# Fitting a nanobody to a bacterial UBC core domain

How does a small binder hold a surface that is partly greasy, partly polar and partly charged? This site, on a bacterial UBC core domain-containing protein, mixes all three across loops and strands. Covering hydrophobic groups pays, but burying a polar group without a partner has a cost.

The structures and binding effects described here all come from computation, not measurement.

Target: MSLLPSADRRYLAGRGLEYREVTDGAQRGVILTGFRLPSAKYQVDAASILILLPSGYPDVAPDMFYALPWLQLVPAQRYPKAADQPVQFEGHRWQRWSRHNTSWRPGVDGLSTMLKRVEQALLEAA

Starting nanobody: QVQLVESGGGLVQPGRSLRLSCAASGYTSNFIYMAWYRQAPGKQRELVASILINGSTKYADSVKGRFTISRDNGKNTVYLQMNSLKPEDTAVYYCNVEGPDYWGQGTQVTVSS

This is the structural model for those sequences.
């Protein structure tokens, strides 16, 4: 059984995003592979992005997102604010991006909402 | 648990080649990101080349056309083929995977002028 609602699967397919659904113990999530990054901002041009799905998703929002490789701002060669802590998932130590948005509309919001938040965070990071 | 062992460094004349290897152990799946960094005395460590699991590569401008990064997922190994070496390439070369926690001890490359 898919971990994702049908609306999320249609959204990901419509954007042509490569992804896989993953579990590690009780944690469930989706990993987007080859996720494009803002030009010339990070030491790589693409990354894997993990979004963990909380109990009650999609009525409950995902809280944070996670990146591999760990993303450094260029030319400074440092991690963005609130992106310097690890989380262990699927045998990897992912870079946790602590970005909290409080508005979430059950029945409306899903991965389309969350990925816009991810994109905005990656664009605005300092 | 993850251990990275670099090899292949040494002293060479300008214009010659070296091939660096970094073998990884203690890991249960393929690394998403493998990279070579280098650090010359008195300078910050800089990215030399990186390779993602999907085969995408990135190179520092100073090494494009001379260095090639590659990986063997069956051996959990990343390579750096360094051709047309210049004195400016003299540095300790470090293997890195995925983030700040997994670095090799480094291998010295010296290009004598």
């Amino acid at each position: 059984m898919s971990l994702l609602p049908s609306a999320d699967r249609r959204y990901l397919a419509g954007r042509g995003l490569e992804y896989r659904e993953v579990t590690d113990g009780a944690q469930r999530g989706v990993i987007l592979t080859g996720f494009r990054l803002p030009s010339a901002k990070y030491q790589v041009d693409a990354a894997s992005i993990l979004i963990l799905l909380p109990s009650g998703y999609p009525d409950v929002a995902p809280d944070m997102f996670y990146a591999l490789p760990w993303l450094q701002l260029v030319p400074a060669q440092r991690y963005p604010k609130a992106a310097d802590q690890p989380v262990q998932f699927e045998g990897h130590r992912w870079q946790r991006w602590s970005r909290h948005n409080t508005s979430w509309r059950p029945g409306v919001d899903g991965l389309s909402t969350m990925l816009k938040r991810v994109e905005q965070a990656l664009l605005e990071a300092a | 648990q993850v251990q990275l062992v670099e090899s292949g460094g040494g002293l060479v004349q300008p214009g010659r080649s070296l091939r660096l290897s970094c073998a990884a152990s203690g890991y249960t799946s393929n690394f998403i990101y493998m990279a070579w960094y280098r650090q010359a005395p008195g300078k910050q460590r800089e990215l030399v080349a990186s390779i993602l699991i999907n085969g995408s590569t990135k190179y520092a401008d100073s090494v494009k056309g001379r260095f090639t990064i590659s990986r063997d997922n069956g051996k959990n190994t990343v390579y750096l083929q360094m051709n047309s070496l210049k004195p400016e390439d003299t540095a300790v070369y470090y293997c890195n995977v995925e983030g700040p926690d997994y670095w090799g001890q480094g291998t010295q490359v010296t290009v004598s002028s």

Numbering is sequential along each chain, with no antibody scheme. Every substitution is in the binder, and each mutant is built on and compared with the baseline, the best design so far.

## I32V

Is I32V deleterious to binding?

Prediction: No, it is advantageous. In CDR1, both isoleucine and valine rest against target L68. Valine keeps that hydrophobic contact with one carbon fewer, perhaps fitting more easily. I32V enters the baseline.

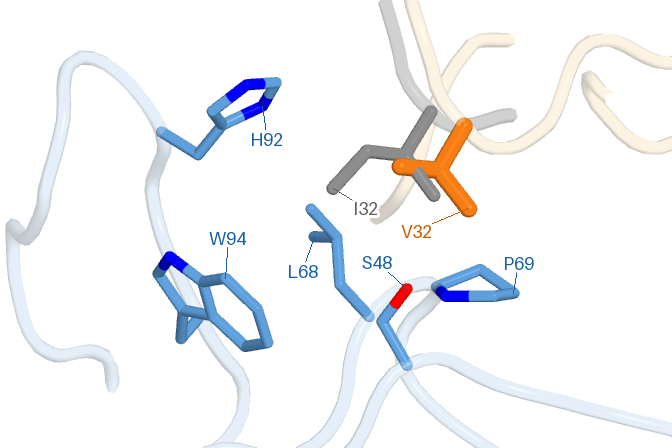
I32V near target L68, P69 and H92, with the old side chain gray, the new one orange and target residues blue. Throughout, dashed lines are the polar contacts of just the one model drawn; a bond that most other predictions lack is treated as absent in the text.

## L52T+K58R

True or false: with L52T+K58R, the binder no longer binds as well as the baseline.

Prediction: True, it binds far less well, and no reliable complex emerges. In the baseline's CDR2, L52 touches target A46, while K58 contacts target Q43, hydrogen-bonds to the Y42 backbone and forms a salt bridge with D45. Arginine keeps the charge and threonine adds polarity, but their effects cannot be separated.

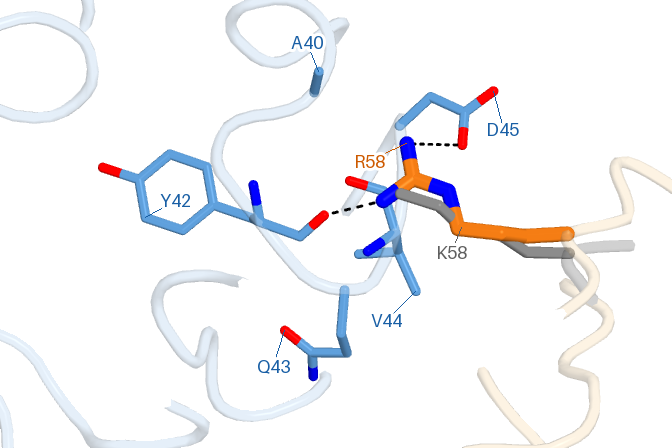
K58R beside target Y42, Q43 and D45.

## N30R+D101L

Is N30R+D101L likely to harm binding?

Prediction: Yes, severely, leaving the pose uncertain. N30 in CDR1 only grazes target H92, whereas D101 in CDR3 pairs with target R93. Leucine cannot form that salt bridge, and arginine adds bulk and charge. Either could be responsible.

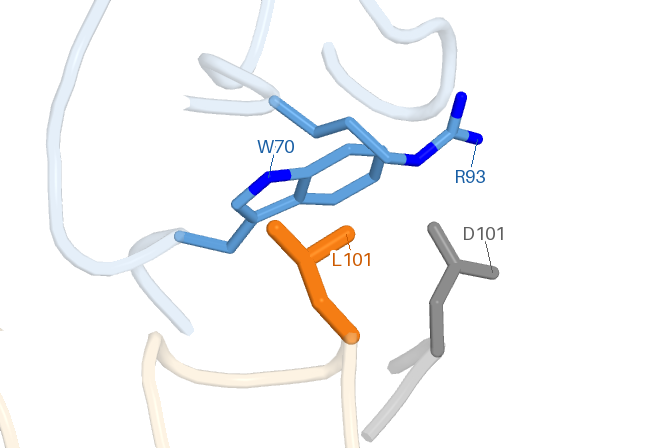
D101L laid onto the earlier pose, with target W70 and R93.

## V32L

Does V32L compromise recognition of the target?

Prediction: Yes, recognition suffers. Leucine reaches beyond target L68 to H92 and W94, and new contacts appear elsewhere. However, binder S29 and K58 lose hydrogen bonds to target H92 and Y42. Since isoleucine also trails valine, extra bulk here seems to disturb the fit.

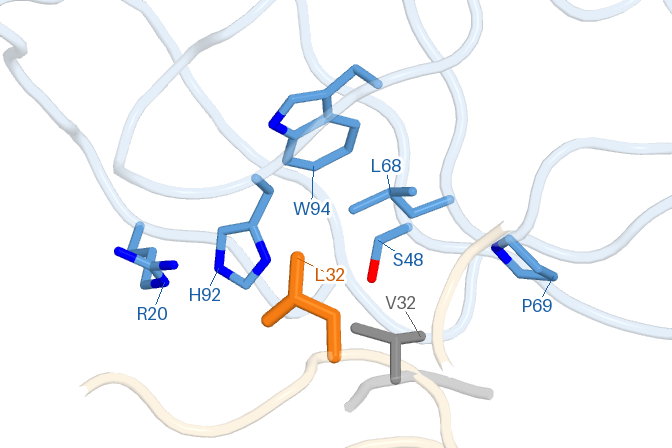
V32L among target L68, H92 and W94.

## G99V+D101Q

Is G99V+D101Q worth making?

Prediction: Probably not; binding falls sharply, with no dependable pose. In CDR3, G99 brushes target W70 and Y79. Valine restricts the backbone, while glutamine removes the charge that D101 offers target R93. The mutant does not reveal which matters more.

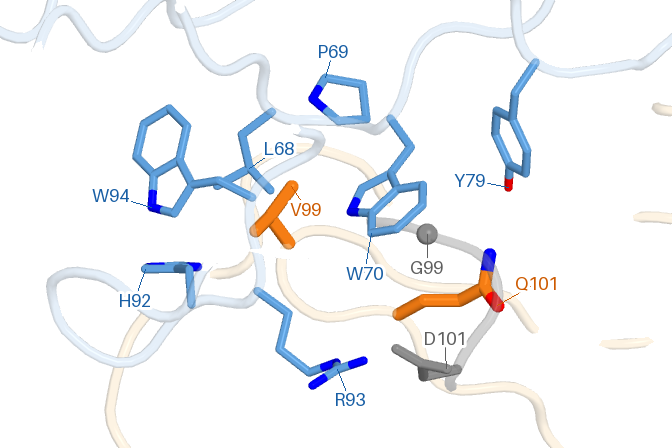
G99V+D101Q overlaid on the earlier pose, near target W70, Y79 and R93.

## L52D

Does L52D increase binding, decrease it or leave it unchanged?

Prediction: It decreases greatly, and the binder finds no convincing placement. Leucine lies against target A46, whose methyl group would offer a carboxylate nothing in return for lost water.

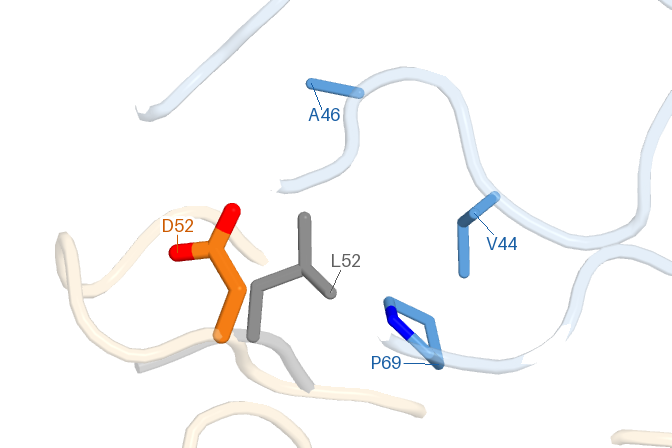
L52D near target V44, A46 and P69.

## E98K

Is E98K deleterious to binding?

Prediction: Yes, strongly, with no trustworthy complex. E98 in CDR3 contacts target L68, hydrogen-bonds to H92 and pairs backbone to backbone with W70. Lysine reverses the charge and cannot accept a side-chain hydrogen bond, which may unsettle this arrangement.

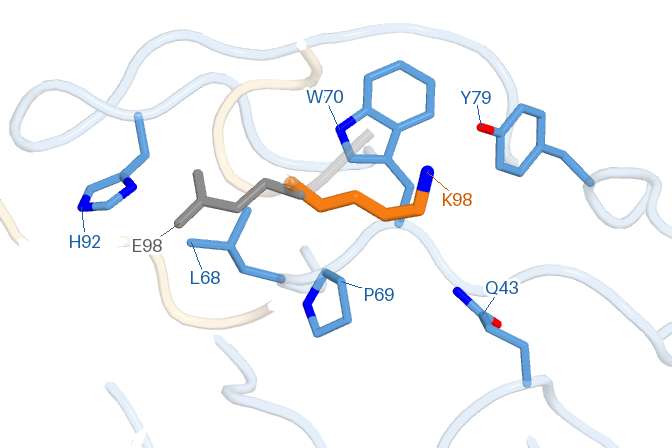
E98K placed on the earlier pose, with target L68, W70 and H92.

## E98Y

True or false: E98Y leaves the binder weaker than the baseline.

Prediction: True, much weaker, and its position is again unresolved. Tyrosine could in principle cover target L68 and bond to H92, but its ring is bulky and rigid. Both replacements suggest that glutamate's shape or charge matters.

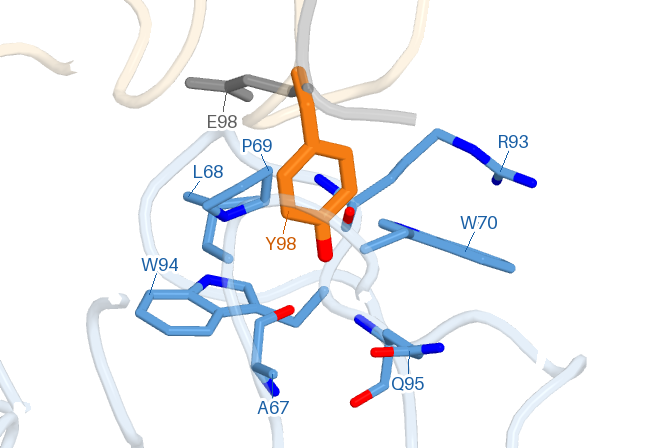
E98Y superimposed on the earlier pose, near target L68, W70 and W94.

## Y27H+P100F

Is Y27H+P100F likely to harm binding?

Prediction: No, it is likely to help greatly. In CDR1, Y27 contacts and hydrogen-bonds to target G91 and H92, whereas histidine only skims G91. In CDR3, proline lies against target W70 and Y79, whereas phenylalanine meets W70 and R93, plausibly good partners for an aromatic ring.

The wider interface shifts too. Binder G99 gains backbone hydrogen bonds to target Q72 and Y79, and binder Q44 gains a bond to the target P75 backbone. Binder S29 and E98 lose their bonds to target H92, and binder K58 loses its bond to target Y42. The credit belongs to the pair, and both join the baseline.

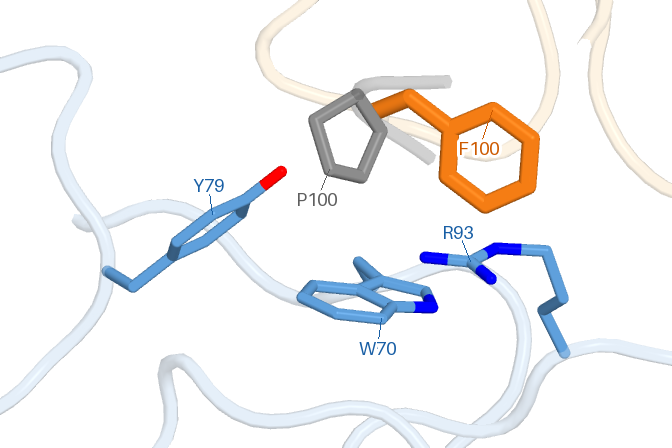
P100F with target W70, Y79 and R93.

## L52N

Does L52N compromise recognition?

Prediction: Yes, badly, and no clear pose remains. L52 now has no persistent target contact, so the contacts do not explain the loss. Leucine may support the shape of CDR2 in a way polar asparagine cannot.

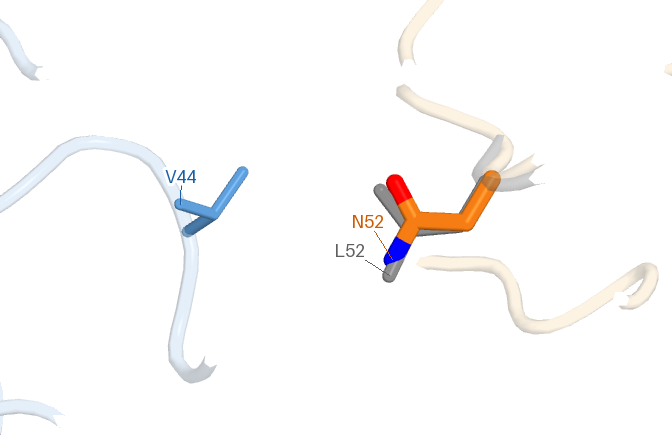
L52N laid onto the earlier pose, near target V44.

## Y33R

Is Y33R a worthwhile substitution?

Prediction: Probably not; binding drops steeply, without a credible complex. Y33 in CDR1 covers target V44 and P69. A flexible, charged arginine is presumably a poor substitute for a ring on this hydrophobic patch.

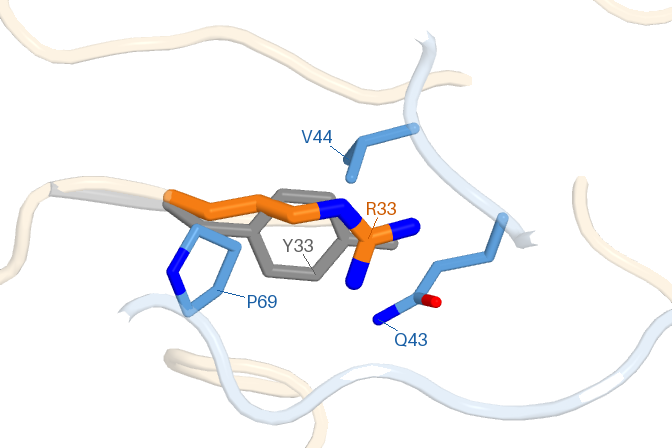
Y33R overlaid on the earlier pose, with target Q43, V44 and P69.

## D101N

With D101N, is binding increased, decreased or unchanged?

Prediction: Greatly decreased, with the pose in doubt. In this baseline, D101 no longer pairs with target R93; it rests on target Y79 and hydrogen-bonds to it through the backbone. Asparagine could seemingly do both, so the contacts leave this result unexplained.

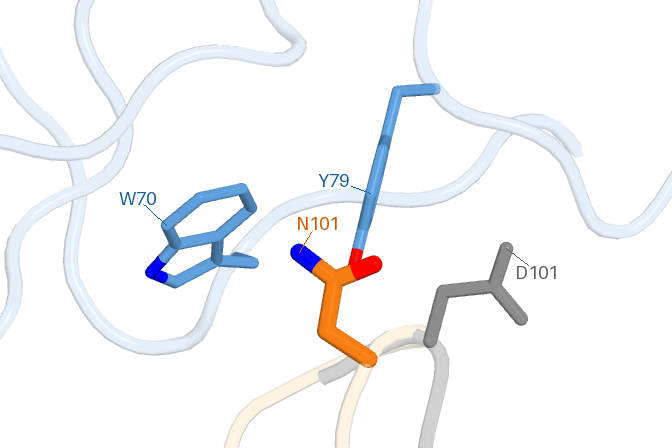
D101N placed on the earlier pose, beside target W70 and Y79.

## G99Y

Is G99Y deleterious to binding?

Prediction: Yes, very, and no reliable pose is found. The backbone of G99 bonds to target Q72 and Y79. Such a close approach may depend on glycine's flexibility and lack of a side chain.

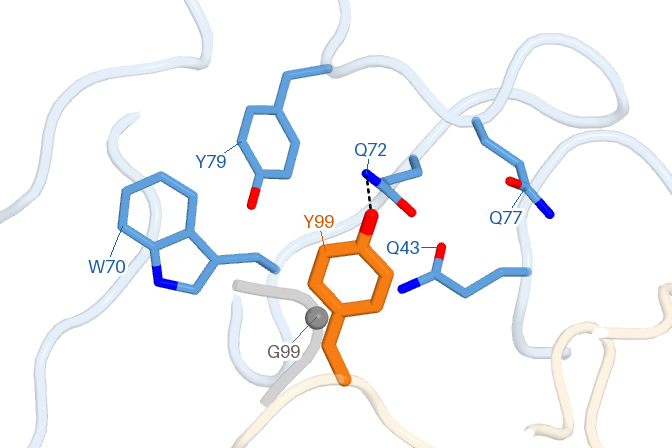
G99Y among target W70, Q72 and Y79.

## L52D on the current baseline

True or false: L52D weakens binding relative to this baseline.

Prediction: True, by a wide margin. Neither leucine nor aspartate contacts the target consistently here. As with asparagine, the cost may be indirect, arising within the binder.

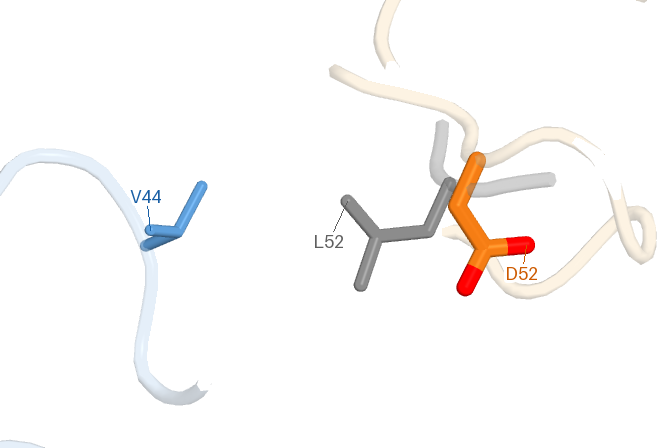
L52D with target V44.

## F100V

Is F100V likely to be harmful?

Prediction: Yes, likely harmful. Valine still meets target W70 but loses phenylalanine's contact with target R93. The ring's broader surface and longer reach appear useful.

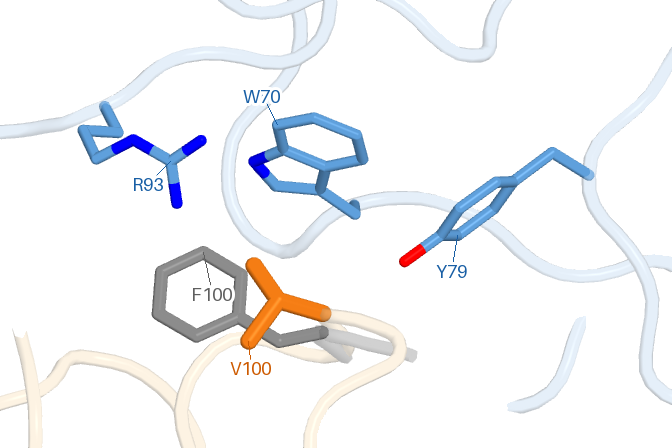
F100V near target W70, Y79 and R93.

## D101V

Does D101V compromise recognition?

Prediction: No, recognition improves. Valine keeps the backbone bond and packing with target Y79 and adds contacts with target Q72 and R78. Binder framework residues also engage target Q77, Y37 by packing and R45 by a hydrogen bond. Binder G99 loses its bond to target Y79, and binder F100 its contact with target R93.

Given the asparagine result, removing charge is not enough; a compact nonpolar group seems to suit this spot. D101V joins the baseline.

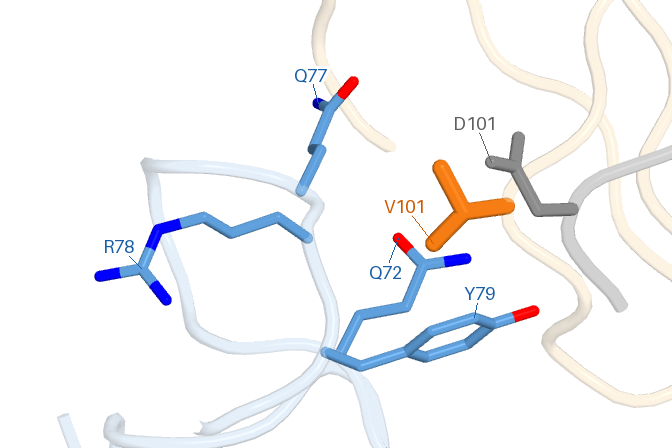
D101V among target Q72, Q77, R78 and Y79.

## Y33F

Is Y33F worth adopting?

Prediction: Not for binding, which stays about the same. Both rings contact target Q43, V44 and P69, suggesting that the hydroxyl contributes little. The baseline keeps tyrosine.

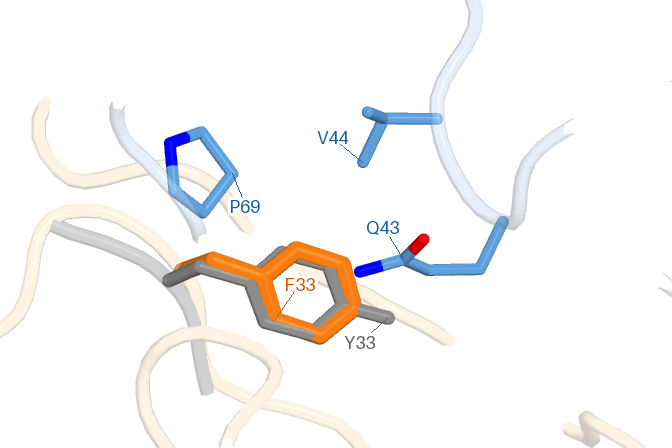
Y33F against target Q43, V44 and P69.

## N30S+G99S

Classify binding with N30S+G99S as increased, decreased or unchanged.

Prediction: Sharply decreased, with no dependable complex. N30 only brushes target H92, while the G99 backbone bonds to target Q72. Every mutant replacing this glycine fares poorly, which casts suspicion on G99S, but N30S cannot be excluded.

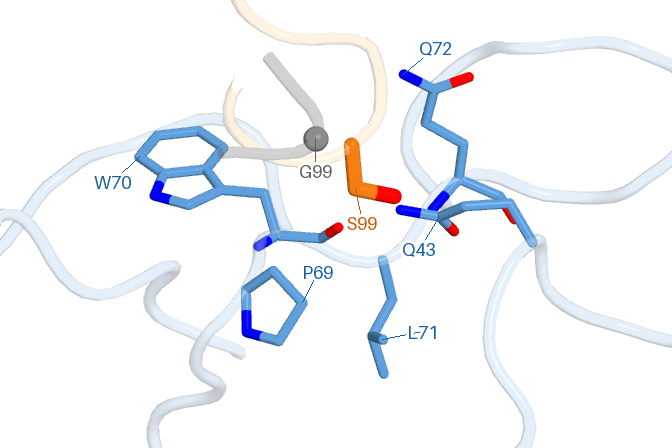
G99S superimposed on the earlier pose, near target W70, L71 and Q72.

## The resulting design

The best design carries Y27H+I32V+P100F+D101V. It is predicted to bind far better than the start, with a confidently modelled interface.

Final nanobody: QVQLVESGGGLVQPGRSLRLSCAASGHTSNFVYMAWYRQAPGKQRELVASILINGSTKYADSVKGRFTISRDNGKNTVYLQMNSLKPEDTAVYYCNVEGFVYWGQGTQVTVSS

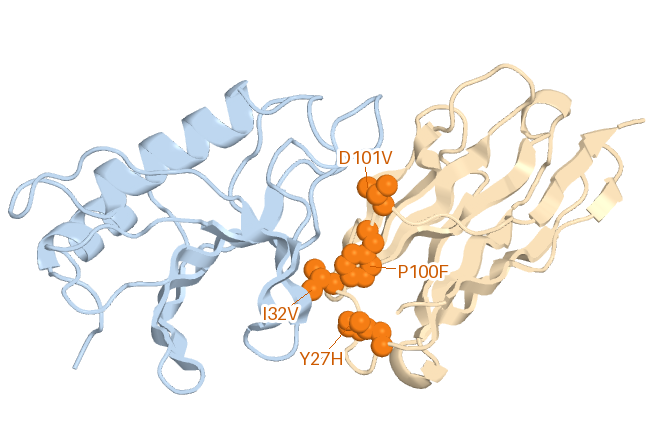
The whole final complex, with the target pale blue, the binder pale orange and side chains that differ from the start as orange spheres.

## What does this target want from a binder?

In CDR1, the predictions favor a small hydrophobic valine at 32 against target L68 and P69, and an aromatic ring at 33 over target Q43, V44 and P69.

In CDR3, they favor glutamate at 98 and glycine at 99, whose backbones bond to target W70 and Q72, respectively. Phenylalanine at 100 covers target W70, and valine at 101 sits against target Q72, R78 and Y79.

Around this core, binder K58 pairs with target D45, binder S29 bonds to the target G91 backbone, and binder Y37 and R45 hold target Q77, although none is tested alone.

The predictions argue against extra bulk at 32, arginine at 33, lysine or tyrosine at 98, a large side chain at 99, a small one at 100 and asparagine at 101. They also disfavor polar replacements for binder L52, even when it makes no lasting contact with the target.